The surface this binder covers is a helical, largely acidic face of the chromosome partitioning protein ParA from Gammaproteobacteria, with a few hydrophobic and basic side chains among the carboxylates. The binder is a helical minibinder of 91 residues. All structures and outcomes here come from prediction, not measurement.

The target, possibly a single domain of the protein: MVKQVLNEQLESLHRTLKESPELDSETHELLLKIADDIAKLESNEAGSPELSDAVQEQVIRFEHEHPAIAAILRQLTDTLGRIGV

The starting binder: SEAFRRRMERLAELARRGFDVDNIMEALRRIADRARRMSIEQLEAKREKAREVLREYRRRPPAPSELALYYFRLIKAELLDEILEKKRQQQ

Co-folded model of the target and the binder:
Amino acid sequence: MVKQVLNEQLESLHRTLKESPELDSETHELLLKIADDIAKLESNEAGSPELSDAVQEQVIRFEHEHPAIAAILRQLTDTLGRIGV
Amino acid sequence: SEAFRRRMERLAELARRGFDVDNIMEALRRIADRARRMSIEQLEAKREKAREVLREYRRRPPAPSELALYYFRLIKAELLDEILEKKRQQQ
Repeated sequence: MVKQVLNEQLESLHRTLKESPELDSETHELLLKIADDIAKLESNEAGSPELSDAVQEQVIRFEHEHPAIAAILRQLTDTLGRIGV
Repeated sequence: SEAFRRRMERLAELARRGFDVDNIMEALRRIADRARRMSIEQLEAKREKAREVLREYRRRPPAPSELALYYFRLIKAELLDEILEKKRQQQ
């Protein structure tokens, strides 16, 4: 189920963020806020365009310098895009 | 057009610097598709948010590591303006 996949991806994100203390606090808080917004999605609730856009910007931001974070965020973007397929 | 050429030049520069241009182009495509389905009122609000984000770069210019995000935000704002203009002409 898509929600189970999202939860597994969010666990990966939280773990990776714990292992990335070099991120500034503003960035850390932003990523945690995004993760929380994803976690609150119910099985019958489509993600918002604003949430999808926010995740995509972080993929672009991190692709070069933090590829592990970007990879998880890309997985989240792909999973969110499958809702409604 | 001059806007299109400038856009292609920025994407080419990002590619030369090793950024994932395919990811950026796909993100821009999704944003454009979504914007075409928005009402004029919704699109005006989204365009204003995009412009607000760009105004921050006047105060704090992007570092070299932030170039991909900066160009993405520039091109996003340009696309939103173009789509909004076309919608207004079709009304």

Each round makes replacements in the parent sequence, meaning the best design so far, and is judged against it.

Round 1. Is the binder predicted to be worse after L69H than the parent sequence is?

Result: Yes, it is predicted to bind worse, so Leu69 stays. This helix 4 leucine rests against target Glu57 and Arg61, while histidine keeps only Arg61. Leucine probably suits the hydrocarbon stems of those charged side chains better than a polar ring does. A new hydrogen bond from binder Asn23 to target Gln56 does not compensate.

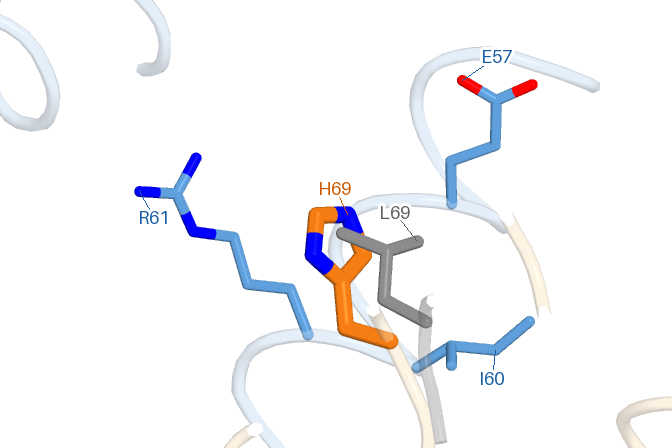
L69H, with the old side chain gray, the new one orange, and target Glu57, Ile60 and Arg61 blue. Throughout, dashed lines are the polar contacts of just the one model drawn; the text counts only contacts that most of the models share.

Round 2. Assume G18H + I31N is introduced. Is binding predicted to drop?

Result: Yes, it is predicted to drop sharply, and the pair is discarded. In the parent sequence, loop residue Gly18 grazes target His64, and Ile31 in helix 2 grazes target Asp53. The variant cannot be placed reliably on the target. Losing a flexible glycine or a hydrophobic helix residue might disturb the fold, but such light contacts do not explain the drop.

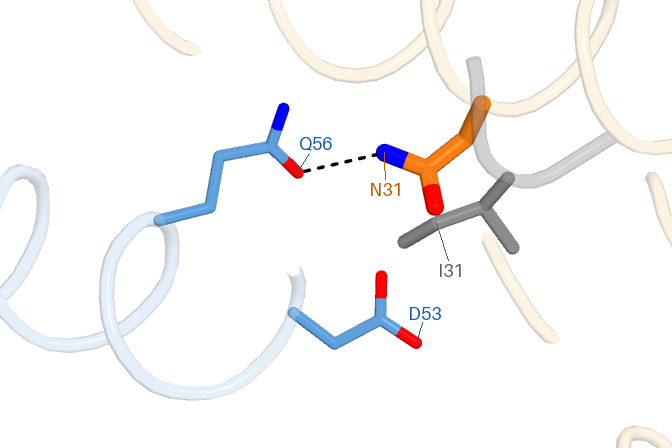
I31N, with target Asp53 and Gln56.

Round 3. Could R30L + R34K + A68E boost the predicted affinity?

Result: No, it likely reduces binding, and the parent sequence stands. In helix 2, Leu30 only brushes the target, as Arg30 does. Lys34 hydrogen-bonds to target Ser52, giving up arginine's contact with Pro49 and salt bridge to Asp53. In helix 4, Glu68 reaches target Ile60 and hydrogen-bonds to His64, but also presses against Glu63. That like-charge approach is a plausible cost, though no replacement is tested alone.

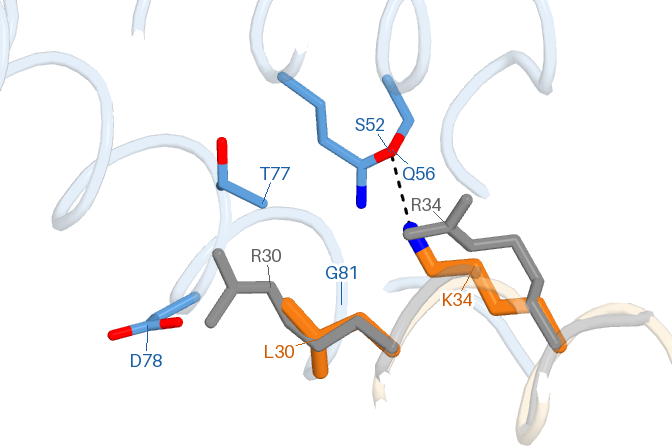
R34K and R30L, with the old binder laid onto the new pose beside target Ser52, Gln56, Thr77, Asp78 and Gly81.

Round 4. What happens to binding in the S65E + A68D + R73Y variant?

Result: It is predicted to fall steeply, and nothing is kept. These helix 4 replacements remove Arg73's salt bridge to target Glu57 and put carboxylates where small residues skim target Glu65 and Ile60. No dependable bound arrangement emerges. A more negative helix probably fits poorly against an acidic surface.

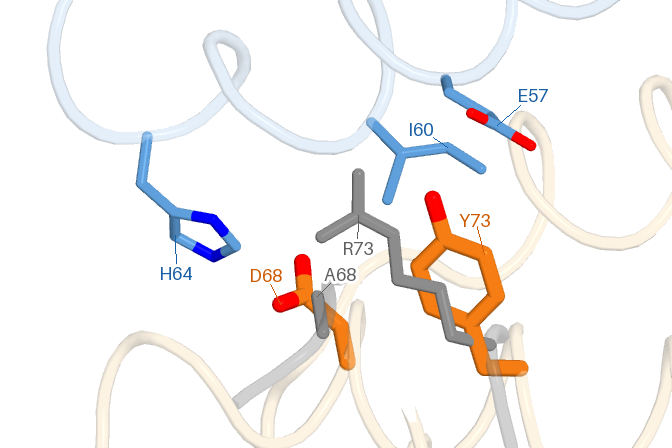
R73Y and A68D, with target Glu57, Ile60 and His64.

Round 5. Does A68M make a worse binder than the parent sequence?

Result: Yes, predicted binding is weaker, so Ala68 stays. Despite its length, methionine only skims target Ile60 and Glu63. Binder Asn23 gains a hydrogen bond to target Glu63 and binder Arg30 a salt bridge to Asp78, but binder Phe19 leaves target His64. Bulk at position 68 may shift the interface without adding useful packing.

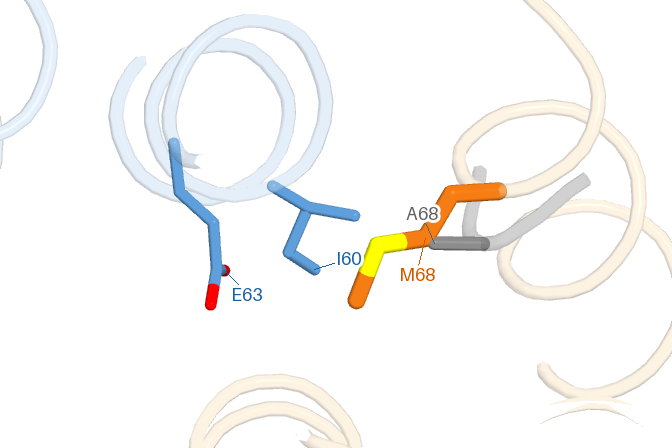
A68M, with target Ile60 and Glu63.

Round 6. Suppose K76R is introduced. Is binding expected to drop?

Result: No, it is predicted to stay level, and Lys76 is retained. This helix 4 lysine sits at the fringe of target Asp53 and Glu57, whereas arginine forms a salt bridge with Glu57. The bridge may add little because the charge is unchanged and binder Arg73 already pairs with that glutamate.

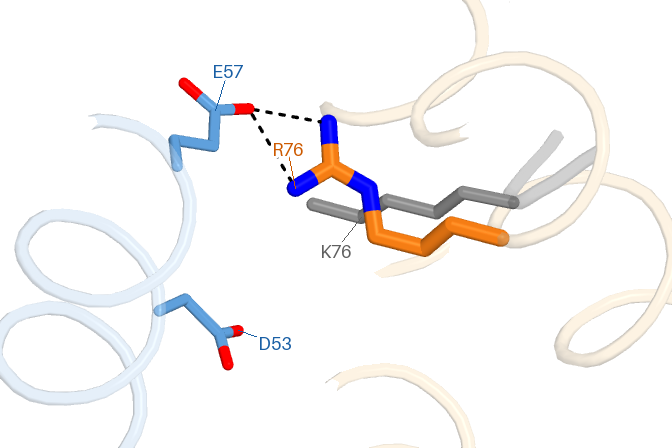
K76R, with target Asp53 and Glu57.

Round 7. Could D20Q + R34V strengthen the binder's hold on the target?

Result: No, predicted binding holds steady, and neither is adopted. In the loop, Gln20 lies against target Glu63 without aspartate's like charge, and binder Asn23 gains a hydrogen bond there. Val34, however, loses arginine's contacts with target Pro49 and Asp53. A gain and a loss may cancel, or both may be minor.

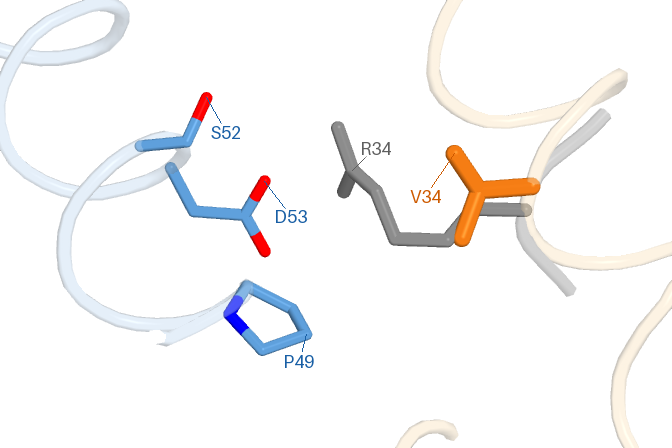
R34V, with target Pro49, Ser52 and Asp53.

Round 8. What happens to binding in the F72Y variant?

Result: It is predicted to go up, and F72Y enters the parent sequence. The helix 4 ring still lies across target Glu57 and Ile60, but now also meets Gln56 and hydrogen-bonds to Asp53. Tyrosine seems suited to a spot where hydrophobic and polar surfaces meet. Elsewhere, binder Arg34 and Lys46 lose their salt bridges to Asp53, binder Asn23 bonds to target Gln56, and the charge conflict between binder Asp20 and target Glu63 eases.

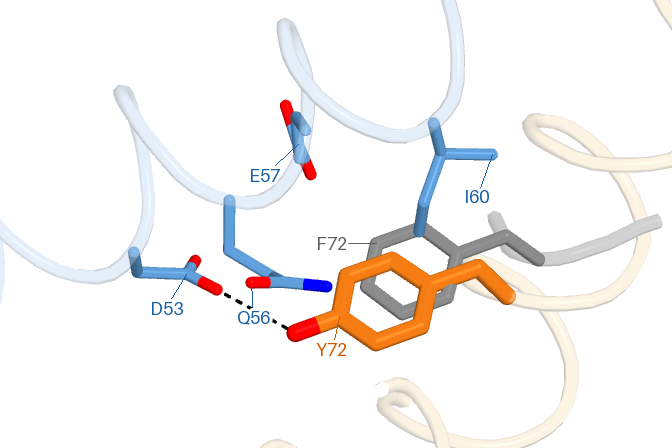
F72Y, with target Asp53, Gln56, Glu57 and Ile60.

Round 9. Is the binder worse after R73V than the parent sequence is?

Result: Yes, it is predicted to bind worse, so Arg73 stays. Arginine both lies along target Glu57 and pairs with its charge, while the short, neutral valine makes no lasting contact. Binder Tyr72 also loses its hydrogen bond to target Asp53. Binder Arg34 regains its bridge to Asp53, apparently an inadequate substitute.

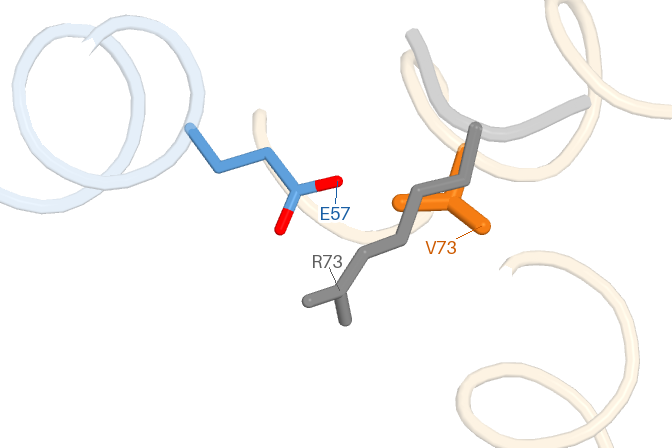
R73V, with target Glu57.

Round 10. Assume F19Y + R34F + R73Y is introduced. Is binding predicted to drop?

Result: Yes, the predicted drop is large, and all three are discarded. Tyr19 loses the loop's hold on target Glu63 and His64. Phe34 still touches target Val85, but lacks arginine's hydrogen bond to that backbone and its contact with Pro49. Tyr73 offers target Glu57 a neutral hydrogen bond in place of a salt bridge. This fits a preference for positive charge at position 73, although any of the replacements may contribute.

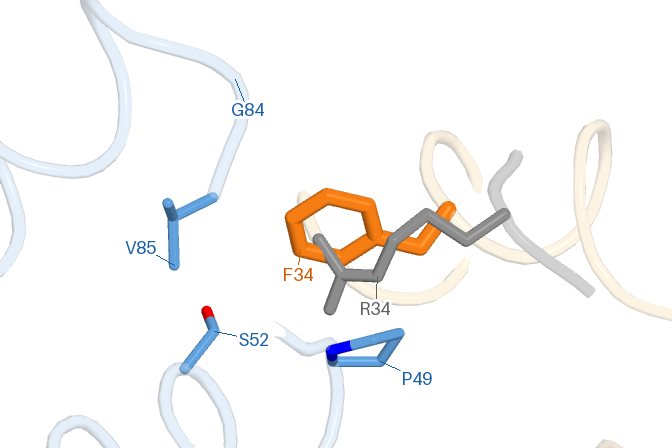
R34F, with target Pro49, Ser52, Gly84 and Val85.

Round 11. Could R10M boost affinity for the target?

Result: No, computed binding stays level, and Arg10 remains. Neither side chain at this helix 1 position keeps in contact with the target, which probably explains why removing the charge matters so little.

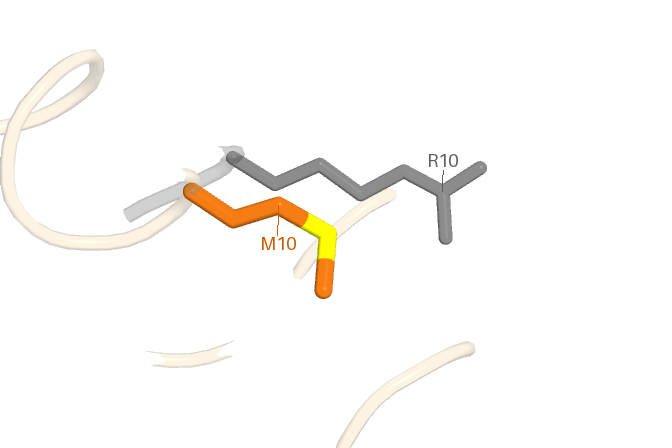
R10M, with no target residue near enough to be drawn.

Round 12. What happens to binding in the A27Y + K46F variant?

Result: It is predicted to rise, and both replacements join the parent sequence. In helix 2, Ala27 meets only target Gln56. Tyr27 spreads across Gln56, Val59, Ile60 and Thr77, with a backbone hydrogen bond to Gln56. In helix 3, Lys46 has no stable partner at this stage, whereas Phe46 settles against target Glu50 and Asp53. Binder Arg30 also gains a salt bridge to target Asp78. Both rings plausibly help by covering more surface, but their shares cannot be separated.

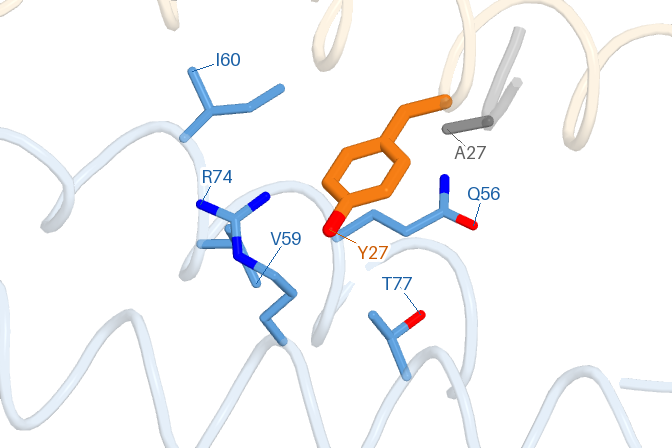
A27Y, with target Gln56, Val59, Ile60, Arg74 and Thr77.

Round 13. Does R30E leave the binder worse than the parent sequence?

Result: No, it is predicted to bind about the same, and the replacement is not kept. Glu30 trades the salt bridge with target Asp78 for a hydrogen bond to Gln56, while binder Gly18, Tyr27 and Tyr72 lose hydrogen bonds. Tolerance of a charge reversal suggests that the Asp78 bridge is dispensable.

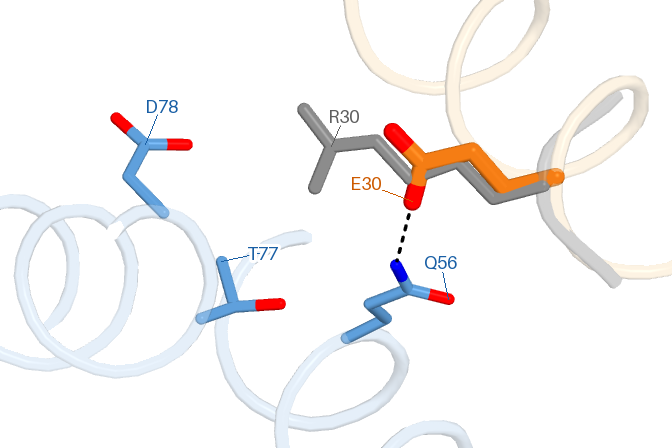
R30E, with target Gln56, Thr77 and Asp78.

Round 14. Suppose Y27V + K76M is introduced. Is binding expected to drop?

Result: Yes, it is predicted to drop greatly, and the parent sequence stands. The variant has no trustworthy position on the target. Valine is too small to span the patch under Tyr27, and methionine cannot make the salt bridges that Lys76 now forms with target Asp53 and Glu57. Earlier designs manage with Ala27, so size is probably not the whole story. Valine's poor fit in helices, or the combined losses, may matter.

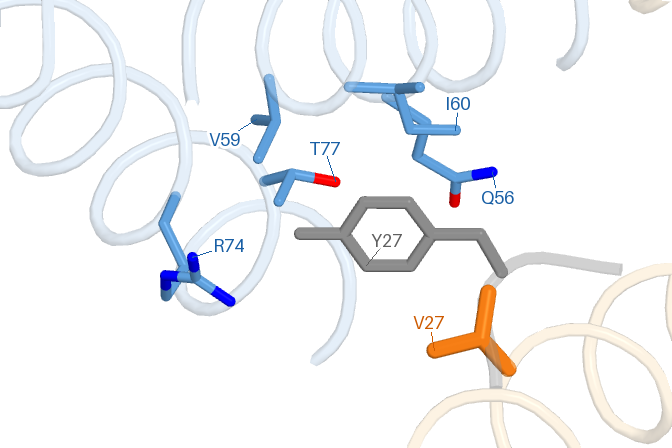
Y27V, with the variant laid onto the earlier design's pose beside target Gln56, Val59, Ile60, Arg74 and Thr77.

Round 15. Could K76A improve affinity for the target?

Result: No, predicted binding stays level, and Lys76 remains. Alanine gives up the bridges to target Asp53 and Glu57, but binder Arg34 takes up Asp53 and binder Phe19 regains target Glu63, perhaps in compensation. Since the lysine is expendable here, suspicion for round 14 shifts toward Y27V, though methionine need not behave like alanine.

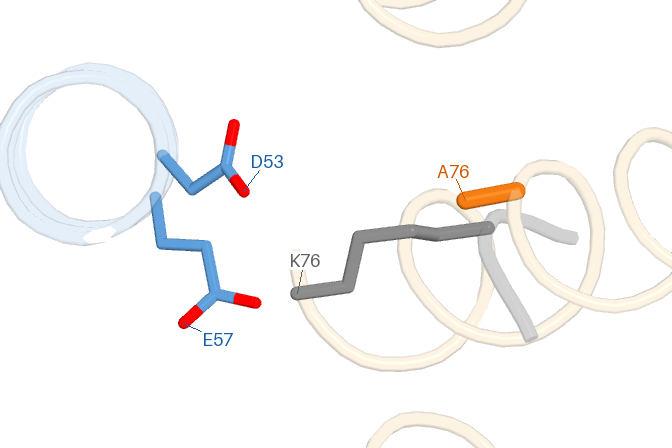
K76A, with target Asp53 and Glu57.

Round 16. What happens to binding in the R30Q + R34K + A68P variant?

Result: It is predicted to go up, and all three are carried forward. Gln30 exchanges the bridge to target Asp78 for a hydrogen bond to Gln56. Lys34 leaves target Pro49 and Val85 and merely brushes Ser52, while Pro68, like alanine, grazes Ile60. Binder Asp20 sheds its charge conflict with target Glu63 and gains a backbone hydrogen bond to His64, and binder Asn23 bonds to Glu63, although Gly18 and Tyr27 lose their backbone bonds to the target. Proline near the start of helix 4 may subtly adjust the fit, but the contacts single out no cause.

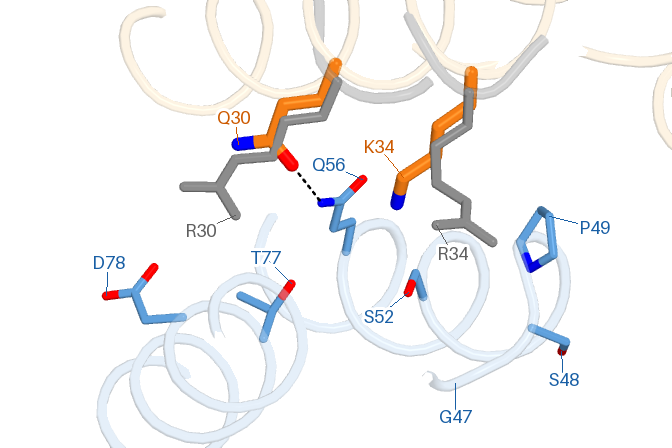
R34K and R30Q, with target Gly47, Ser48, Pro49, Ser52, Gln56, Thr77 and Asp78.

The best design overall carries A27Y + R30Q + R34K + K46F + A68P + F72Y. It is predicted to bind far better than the starting binder, and its interface is modelled with confidence.

Its sequence: SEAFRRRMERLAELARRGFDVDNIMEYLRQIADKARRMSIEQLEAFREKAREVLREYRRRPPAPSELPLYYYRLIKAELLDEILEKKRQQQ

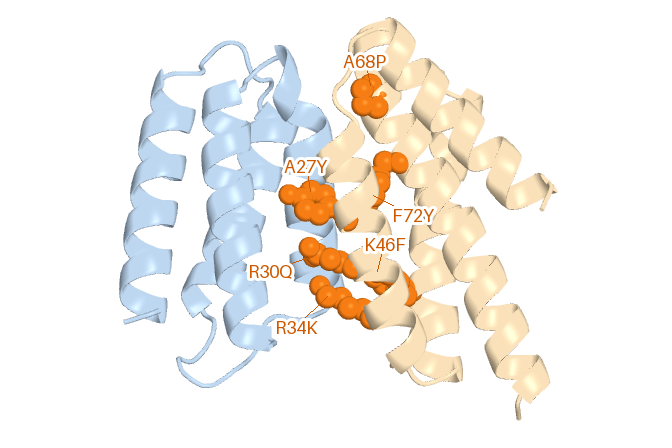
The final complex, with the target pale blue, the binder pale orange, and side chains that differ from the start as orange spheres.

Against this target, the predictions favor aromatic rings laid over the helical face. Binder Tyr27 covers target Gln56, Val59, Ile60 and Thr77, binder Tyr72 covers Glu57 and Ile60, and binder Phe46 covers Pro49, Glu50 and Asp53. Of these, only Tyr72 shows its benefit in isolation. Beside the rings, the predictions favor an aliphatic Leu69 against target Glu57 and Arg61, and a long, positive Arg73 paired with Glu57. At the edge, binder Phe19 rests on target His64, while the neutral amides Asn23 and Gln30 hydrogen-bond to target Glu63 and Gln56.

Salt bridges from binder positions 30, 34 and 76 appear negotiable, even on so acidic a surface. The predictions disfavor removing Arg73, putting histidine at 69, or placing a long side chain at 68, where compact alanine and proline fare best. Acidic residues at 68, valine at 27, and the joint loss of Gly18 and Ile31 also look worth avoiding, though that evidence comes only from combined replacements.